# A minibinder for a Microviridae DNA binding protein

The target was a DNA binding protein from unclassified Microviridae, possibly a single domain of it.

Target sequence: MNNVICAIYDEKTQVYFGVHESPTIGHAIRQFGDHVKNPNSPLNRHPGDYKLYRIGSMDPTSGLIKQELTPVYLSTALDFLQPITLTPVTTTDEILKSSVEKNVSNTNSRIVNKK

Starting binder sequence: SSKTIKISKKDLKKIEKLIKKEFGVKKVKVELLNGDKIGDEIVVPADAKELSFRVTGPNLKDVDPEDIAKIIAKVIKKDLGGAEIALFLQLINQ

This is the structural model for those sequences.
């Protein structure tokens, strides 16, 4: 299972910088958002200039790095200076179970044959 | 047993349609941020810890993100081959 390798693209200078590894894309996006919200960061002062990209992956057991053929856009710094919703990490089975459990619980309450 | 998860562009468009219909939103863009684009599919290793989606559209600020996650999960369940995988969602109101 591979970690993601990300970098920040500066649209004004047209260069990538800040190469970093994260266990998941969600983790990378949260970290990027934290840097954007830091008033001492250039990402906070010039948010129109910066975007987060996935540029590769790394297998943590072998150390092998796989480069993206083309950097993959993940997020924009401006998004974090406006209302944005990031979900908690939740599995597909838990998401679908929650819907079913709500329906079953509602039915059981009405029937009350179980108390 | 599946060694990869394959999610088609057609599936992404179906998710967009369902979100528009369910919440009355005029424009919705759904992007899967994992994996490699191969033709009309995005191929993700079956052992991936999460699938990361970016959903952009107007008036999404009032939408419960769990309802968006449910739509996504229902559409892609057929592609998971029984794998249990986490969903991460960026919900952008634009």
């Amino acid at each position: 299972m591979n970690n993601v390798i990300c970098a920040i693209y500066d649209e004004k200078t047209q260069v990538y910088f800040g190469v970093h590894e994260s266990p998941t894309i969600g983790h990378a996006i949260r970290q990027f958002g934290d840097h954007v919200k830091n008033p001492n960061s250039p990402l906070n002062r010039h948010p129109g200039d910066y975007k987060l990209y996935r540029i590769g992956s790394m297998d943590p057991t072998s150390g092998l790095i796989k480069q993206e053929l083309t950097p993959v856009y993940l997020s924009t710094a401006l998004d974090f200076l406006q209302p944005i919703t990031l979900t908690p990490v939740t599995t597909t089975d838990e998401i679908l179970k929650s819907s079913v459990e709500k329906n079953v619980s509602n039915t059981n309450s009405r029937i009350v044959n179980k108390k | 047993s599946s060694k990869t998860i394959k999610i088609s562009k057609k599936d992404l468009k179906k998710i967009e349609k369902l979100i528009k219909k369910e919440f009355g939103v005029k424009k919705v863009k759904v992007e899967l941020l994992n994996g490699d684009k191969i033709g009309d599919e995005i191929v993700v290793p079956a052992d991936a810890k999460e699938l990361s989606f970016r959903v952009t559209g107007p008036n999404l600020k009032d939408v419960d993100p769990e309802d968006i996650a449910k739509i996504i999960a229902k559409v892609i369940k057929k592609d998971l081959g029984g794998a249990e995988i986490a969903l991460f969602l960026q919900l952008i109101n634009q």

All structures and effects below were computed, and remain predictions that no measurement has verified.

## The binder's C-terminal strand

Round 1 was I92Q, in the binder's C-terminal strand, where the isoleucine rested against target D79 and I84. Once the swap was made, the predicted interaction was badly undermined, and the starting design remained the template, the best design so far. No reliable bound arrangement emerged. A branched, nonpolar side chain may have suited this strand position better than a flexible amide.

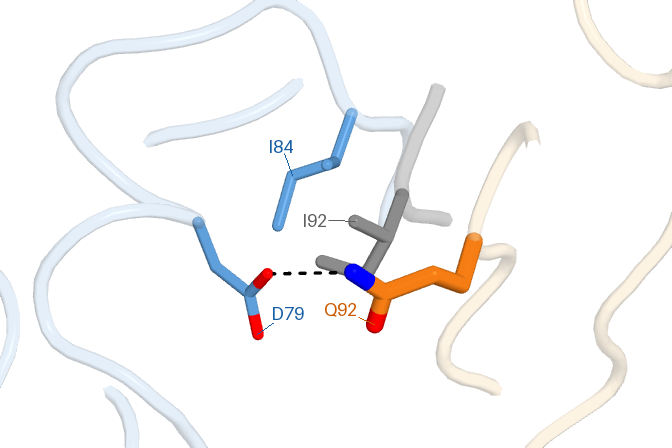
Binder I92Q near target D79 and I84, with the old side chain gray, the new one orange and target residues blue. Each close-up shows one of several predicted models, with close polar atoms joined by dashes; the text counts only contacts that most of the models share.

Round 2 combined K70E, Q90Y and L91I. Binder K70, in the second helix, touched target I95 and S99. In the strand, Q90 met target I29 and L86 and hydrogen-bonded to S75 and the L74 backbone, while L91 lay against target T85 and paired with its backbone. Predicted binding improved, and this became the template.

Y90 reached target I29, S75, D79, F80 and L86, hydrogen-bonding to S75 and D79. E70 left target I95 but hydrogen-bonded to S99, and I91 kept the leucine's contacts. Binder D47 lost its packing with target M1, as did binder I92 with target I84. Tyrosine's ring and hydroxyl plausibly suited a site of mixed polarity, but no swap could be credited alone.

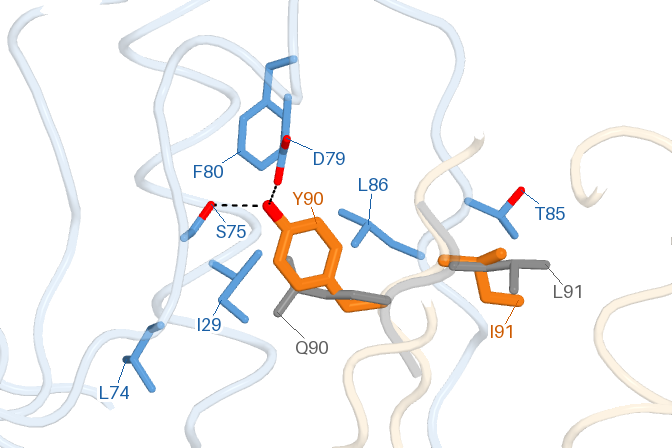
Binder Q90Y and L91I among target I29, L74, S75, D79, F80, T85 and L86.

## Loops and helices around the strand

Round 3 made D47S, at a binder loop residue that only grazed target M1. The predicted interface was much worse than the template's, and the swap was dropped. The binder could not be placed with confidence. So faint a contact did not explain the loss, although the aspartate may have helped shape its loop.

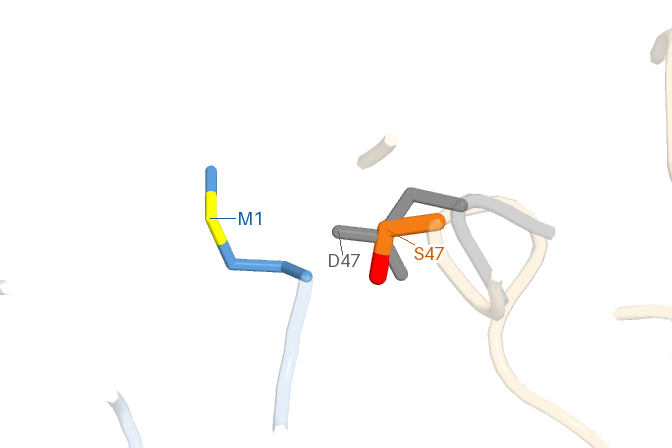
Binder D47S near target M1, overlaid on the template's pose.

Round 4 brought together E50Q, E66H and L80M. Binder E50, in a strand, lay against target T24 and hydrogen-bonded to the G26 backbone. In the second helix, E66 brushed target K102 and L80 contacted target T92. The modelled hold became far looser, so the template stood. No dependable pose was found. Losing two negative charges or the leucine's branched shape might have mattered, but these effects could not be separated.

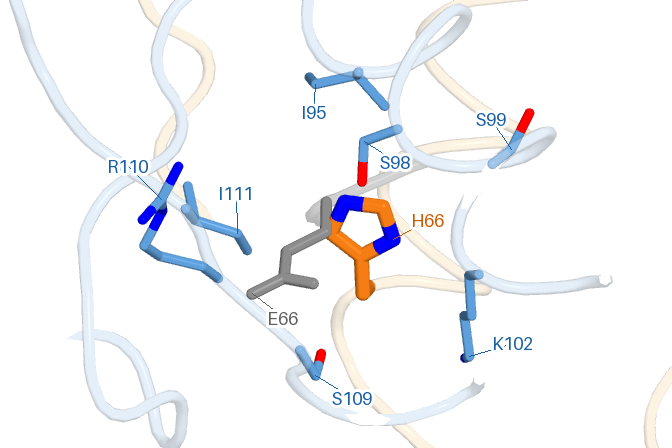
Binder E66H, with target residues including I95, S99, K102 and R110.

Round 5 was E22K, in the binder's first helix, at a position with no consistent target contact. With this swap, the predicted interaction was preserved, and the template was unchanged. The lysine found no steady partner either, which probably explained why reversing the charge was tolerated. The salt bridge from binder D36 to target K66 disappeared at no evident cost.

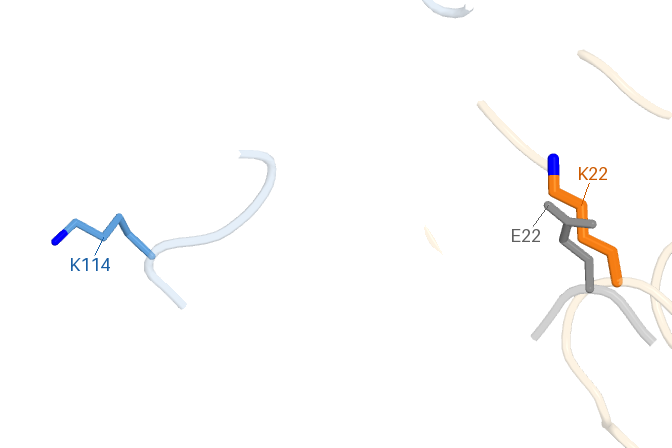
Binder E22K, with target K114.

Round 6 made L80F, replacing the helix leucine that touched target T92. Predicted binding deteriorated sharply, and leucine was retained. The variant had no trustworthy bound pose. The rigid ring may have fitted poorly against the target or within the binder. Methionine had also fared badly here, though alongside other swaps.

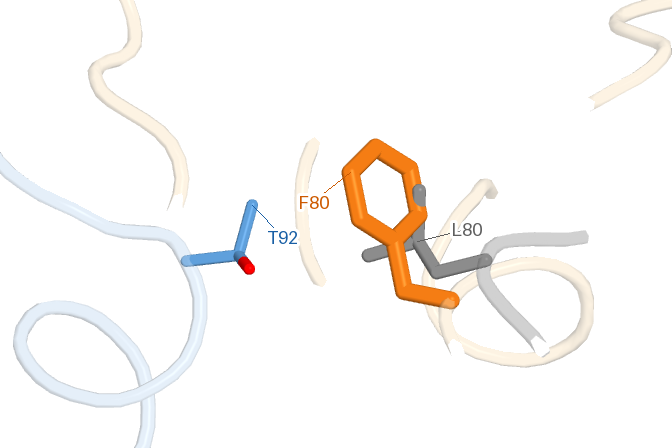
Binder L80F near target T92, overlaid on the template's pose.

## The loop beside target T91 to D93

Round 7 was I85V, in the binder loop leading into the C-terminal strand, where the backbone hydrogen-bonded to that of target T92. The interface was predicted to be about equal to the template's, and the swap was not kept. Valine preserved the bond, as might be expected of a main-chain contact. Binder K49 lost a contact with target T24, and binder E84 was no longer close to target E94.

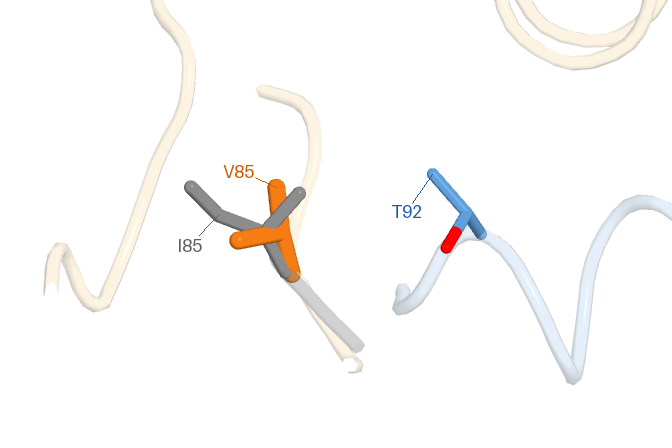
Binder I85V beside target T92.

Round 8 made E84N. The binder's glutamate hydrogen-bonded to target T91 and touched T91 and D93, but sat near the like charges of target D93 and E94. The predicted effect was a tighter hold, and the variant became the template.

N84 kept the bond and the packing, and added a hydrogen bond to the target D93 backbone. Binder I85 gained a hydrogen bond to target T92, while binder Y90 lost its packing with target D79. The neutral amide probably relieved repulsion while still serving as a polar partner.

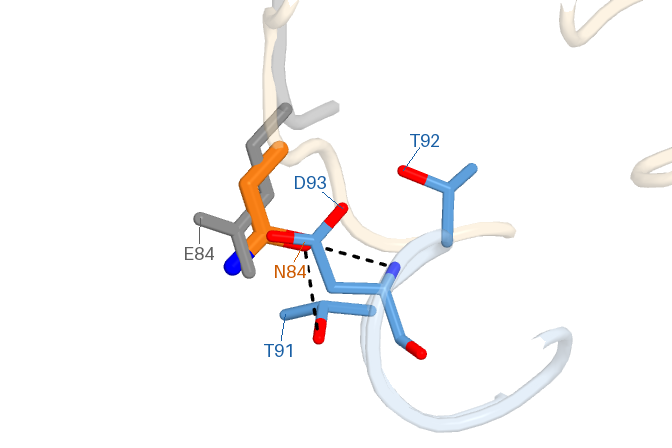
Binder E84N beside target T91, T92 and D93.

## The face toward target Y73 and L86

Round 9 was R54T, in a binder strand. The arginine lay along target Y73 and hydrogen-bonded to the L74 backbone. Once it was replaced, the modelled interaction was severely weakened, and the template stayed. No convincing complex formed in the prediction. Threonine was probably too short to cover the ring or reach that backbone.

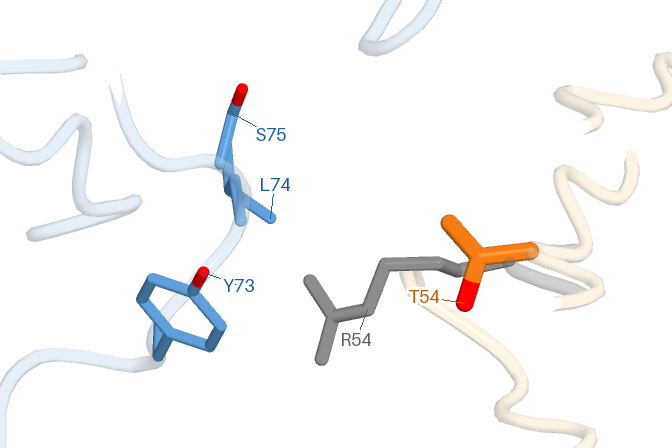
Binder R54T near target Y73, L74 and S75, overlaid on the template's pose.

Round 10 combined A86I, F88Y and I92R, all in the C-terminal strand. Binder A86 lightly touched target V89, T90 and T91, F88 nestled against target G26, L86, T87 and P88, and I92 met target D79. Predicted binding fell far below the template's, and the swaps were discarded. The binding mode was uncertain. Added bulk or polarity may have disturbed the strand, and the chance to pair arginine with target D79 did not rescue the set.

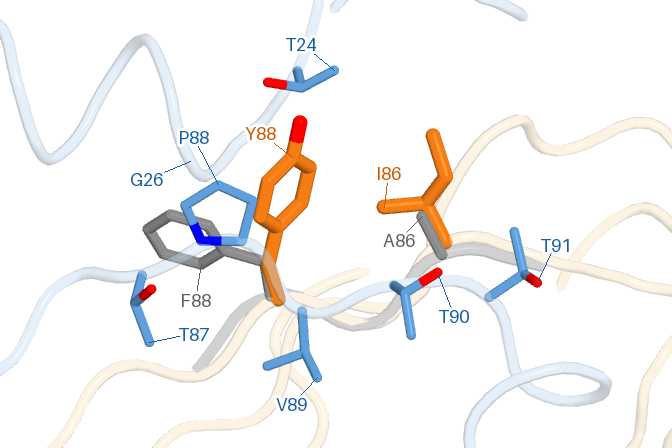
Binder F88Y and A86I near target G26 and T87 to T91, overlaid on the template's pose.

Round 11 made K74E, Y90K and I92K. Binder K74, in the second helix, hydrogen-bonded to target S99. Y90 touched target I29, S75 and L86 and hydrogen-bonded to S75 and D79, while I92 lay against target D79. The interface was expected to be far worse, so the template held. Its geometry could not be reliably modelled. Losing the tyrosine was one plausible cause. Every polar replacement for binder I92 had also fared badly, though only glutamine was tried alone.

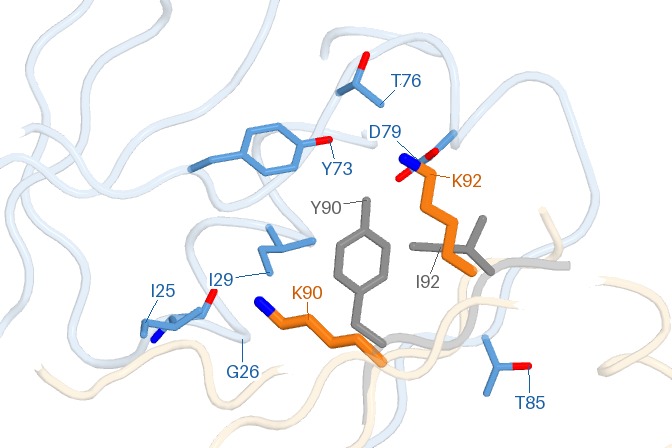
Binder Y90K and I92K, with target residues including I29, Y73, D79 and T85, overlaid on the template's pose.

## Peripheral loops and the strand's contacts

Round 12 was A83S, at a binder loop residue that just skimmed target T92 and D93. The predicted hold was neither tighter nor looser, and alanine stayed. Serine made the same faint contacts, its hydroxyl apparently finding no useful partner.

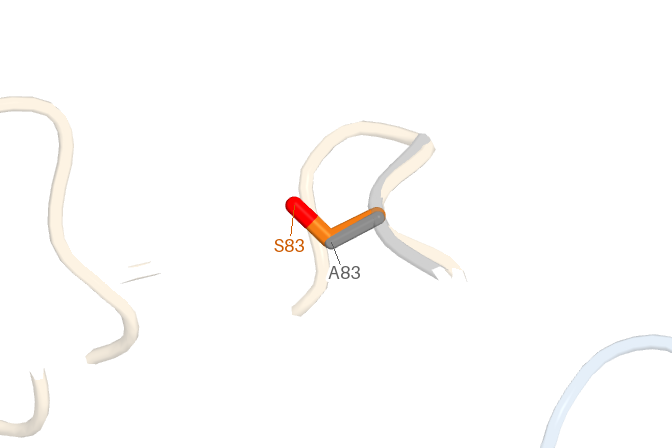
Binder A83S, with no target residue close enough to be drawn.

Round 13 made N34D, where the binder's loop asparagine had only marginal contact with target I25 and R54. With the aspartate in place, the predicted interaction was strengthened, giving a new template.

D34 settled against target I25. Binder D47 gained a hydrogen bond to the target M1 backbone and binder E50 gained one to target T24, while the bridge from binder D36 to target K66 dropped out of this comparison. Attraction to nearby target R54 may have helped, but D34 showed no salt bridge, so the contacts offered only a partial explanation.

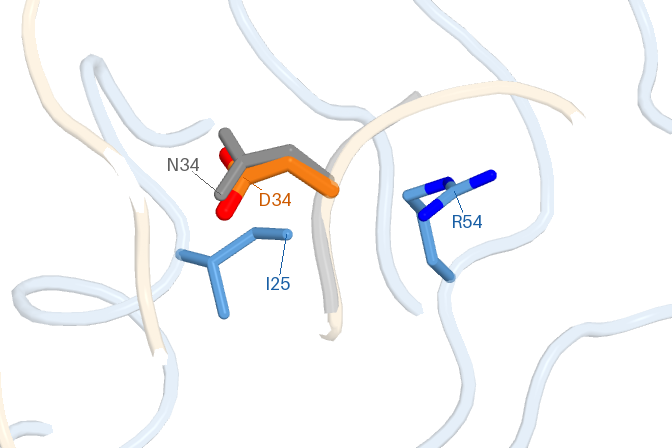
Binder N34D beside target I25 and R54.

Round 14 combined D34L, N84H and F88L. Binder D34 touched target I25, N84 hydrogen-bonded to target T91 and the D93 backbone, and F88 contacted target G26 and L86 to P88. Computed binding deteriorated greatly, and none of the swaps was kept. The variant lacked a well-defined pose. It undid two favorable swaps and removed an aromatic ring, so this round could not single out a cause.

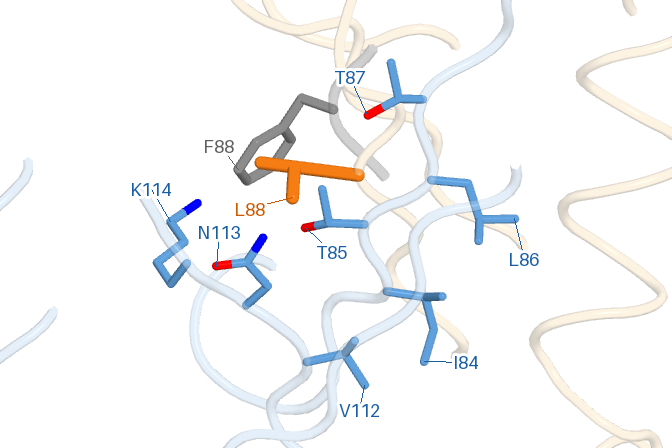
Binder F88L, with target residues including I84, T85, L86 and T87.

Round 15 was N93F, just past the C-terminal strand, where the binder's asparagine scarcely reached target Q82. The interface was predicted to be better, and this became the template. F93 lay against target P83 and I84, binder Q94 gained a hydrogen bond to target Q82, and binder Y90 regained its packing with target D79. The ring probably covered a nonpolar patch that asparagine had left unused.

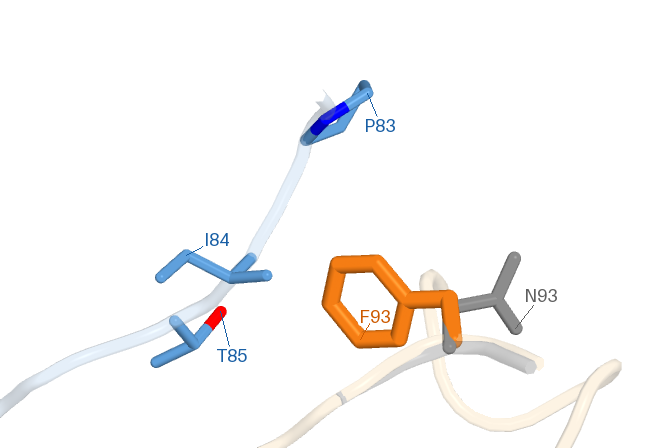
Binder N93F beside target P83, I84 and T85.

Round 16 made F88L alone, replacing the binder ring that met target G26, L86, T87 and P88. The predicted hold was much looser, and phenylalanine stayed. Leucine still touched target G26, L86 and P88, but not T87. Hydrogen bonds from binder S52 to the target G26 backbone and from binder Q94 to target Q82 also vanished. The smaller side chain probably underfilled the site, and this swap could have been enough to explain round 14.

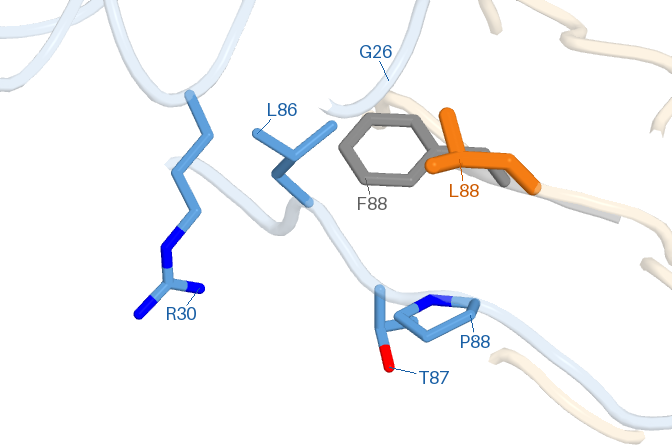
Binder F88L among target G26, R30, L86, T87 and P88.

## The whole interface

The best design came from round 15 and carried N34D, K70E, E84N, Q90Y, L91I and N93F. It was predicted to bind far better than the starting design, with a confidently modelled interface.

Final binder sequence: SSKTIKISKKDLKKIEKLIKKEFGVKKVKVELLDGDKIGDEIVVPADAKELSFRVTGPNLKDVDPEDIAEIIAKVIKKDLGGANIALFLYIIFQ

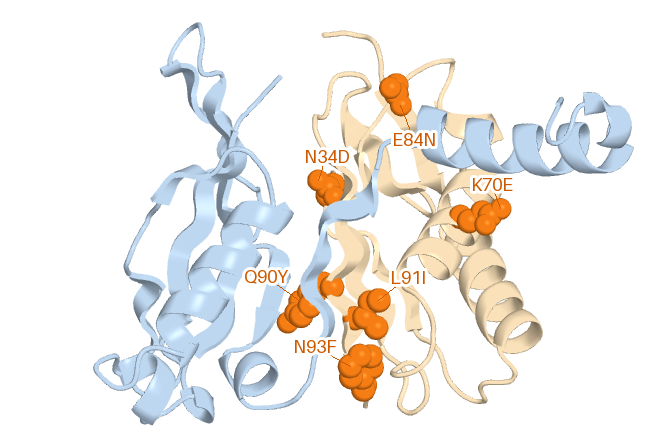
The final complex, with the target pale blue, the binder pale orange and side chains that differ from the start as orange spheres.

The predictions favored a binder whose residues 85 to 91 paired, backbone to backbone, with the target stretch from T85 to T92. Along that strand they favored phenylalanine at binder position 88, against target G26 and L86 to P88, and isoleucine at 92. Tyrosine at 90, bonding to target S75 and D79, arrived in a favorable group of swaps. Just beyond, phenylalanine at 93 suited target P83 and I84.

Around this core, the models preferred a neutral amide at binder position 84 near the acidic target D93, a long arginine at 54 along target Y73, leucine at 80, and aspartates at 34 and 47. Binder positions 22, 83 and 85 tolerated the swaps tried. The predictions argued against negative charge at 84, polar side chains at 92, smaller ones at 54 or 88, and an aromatic ring at 80.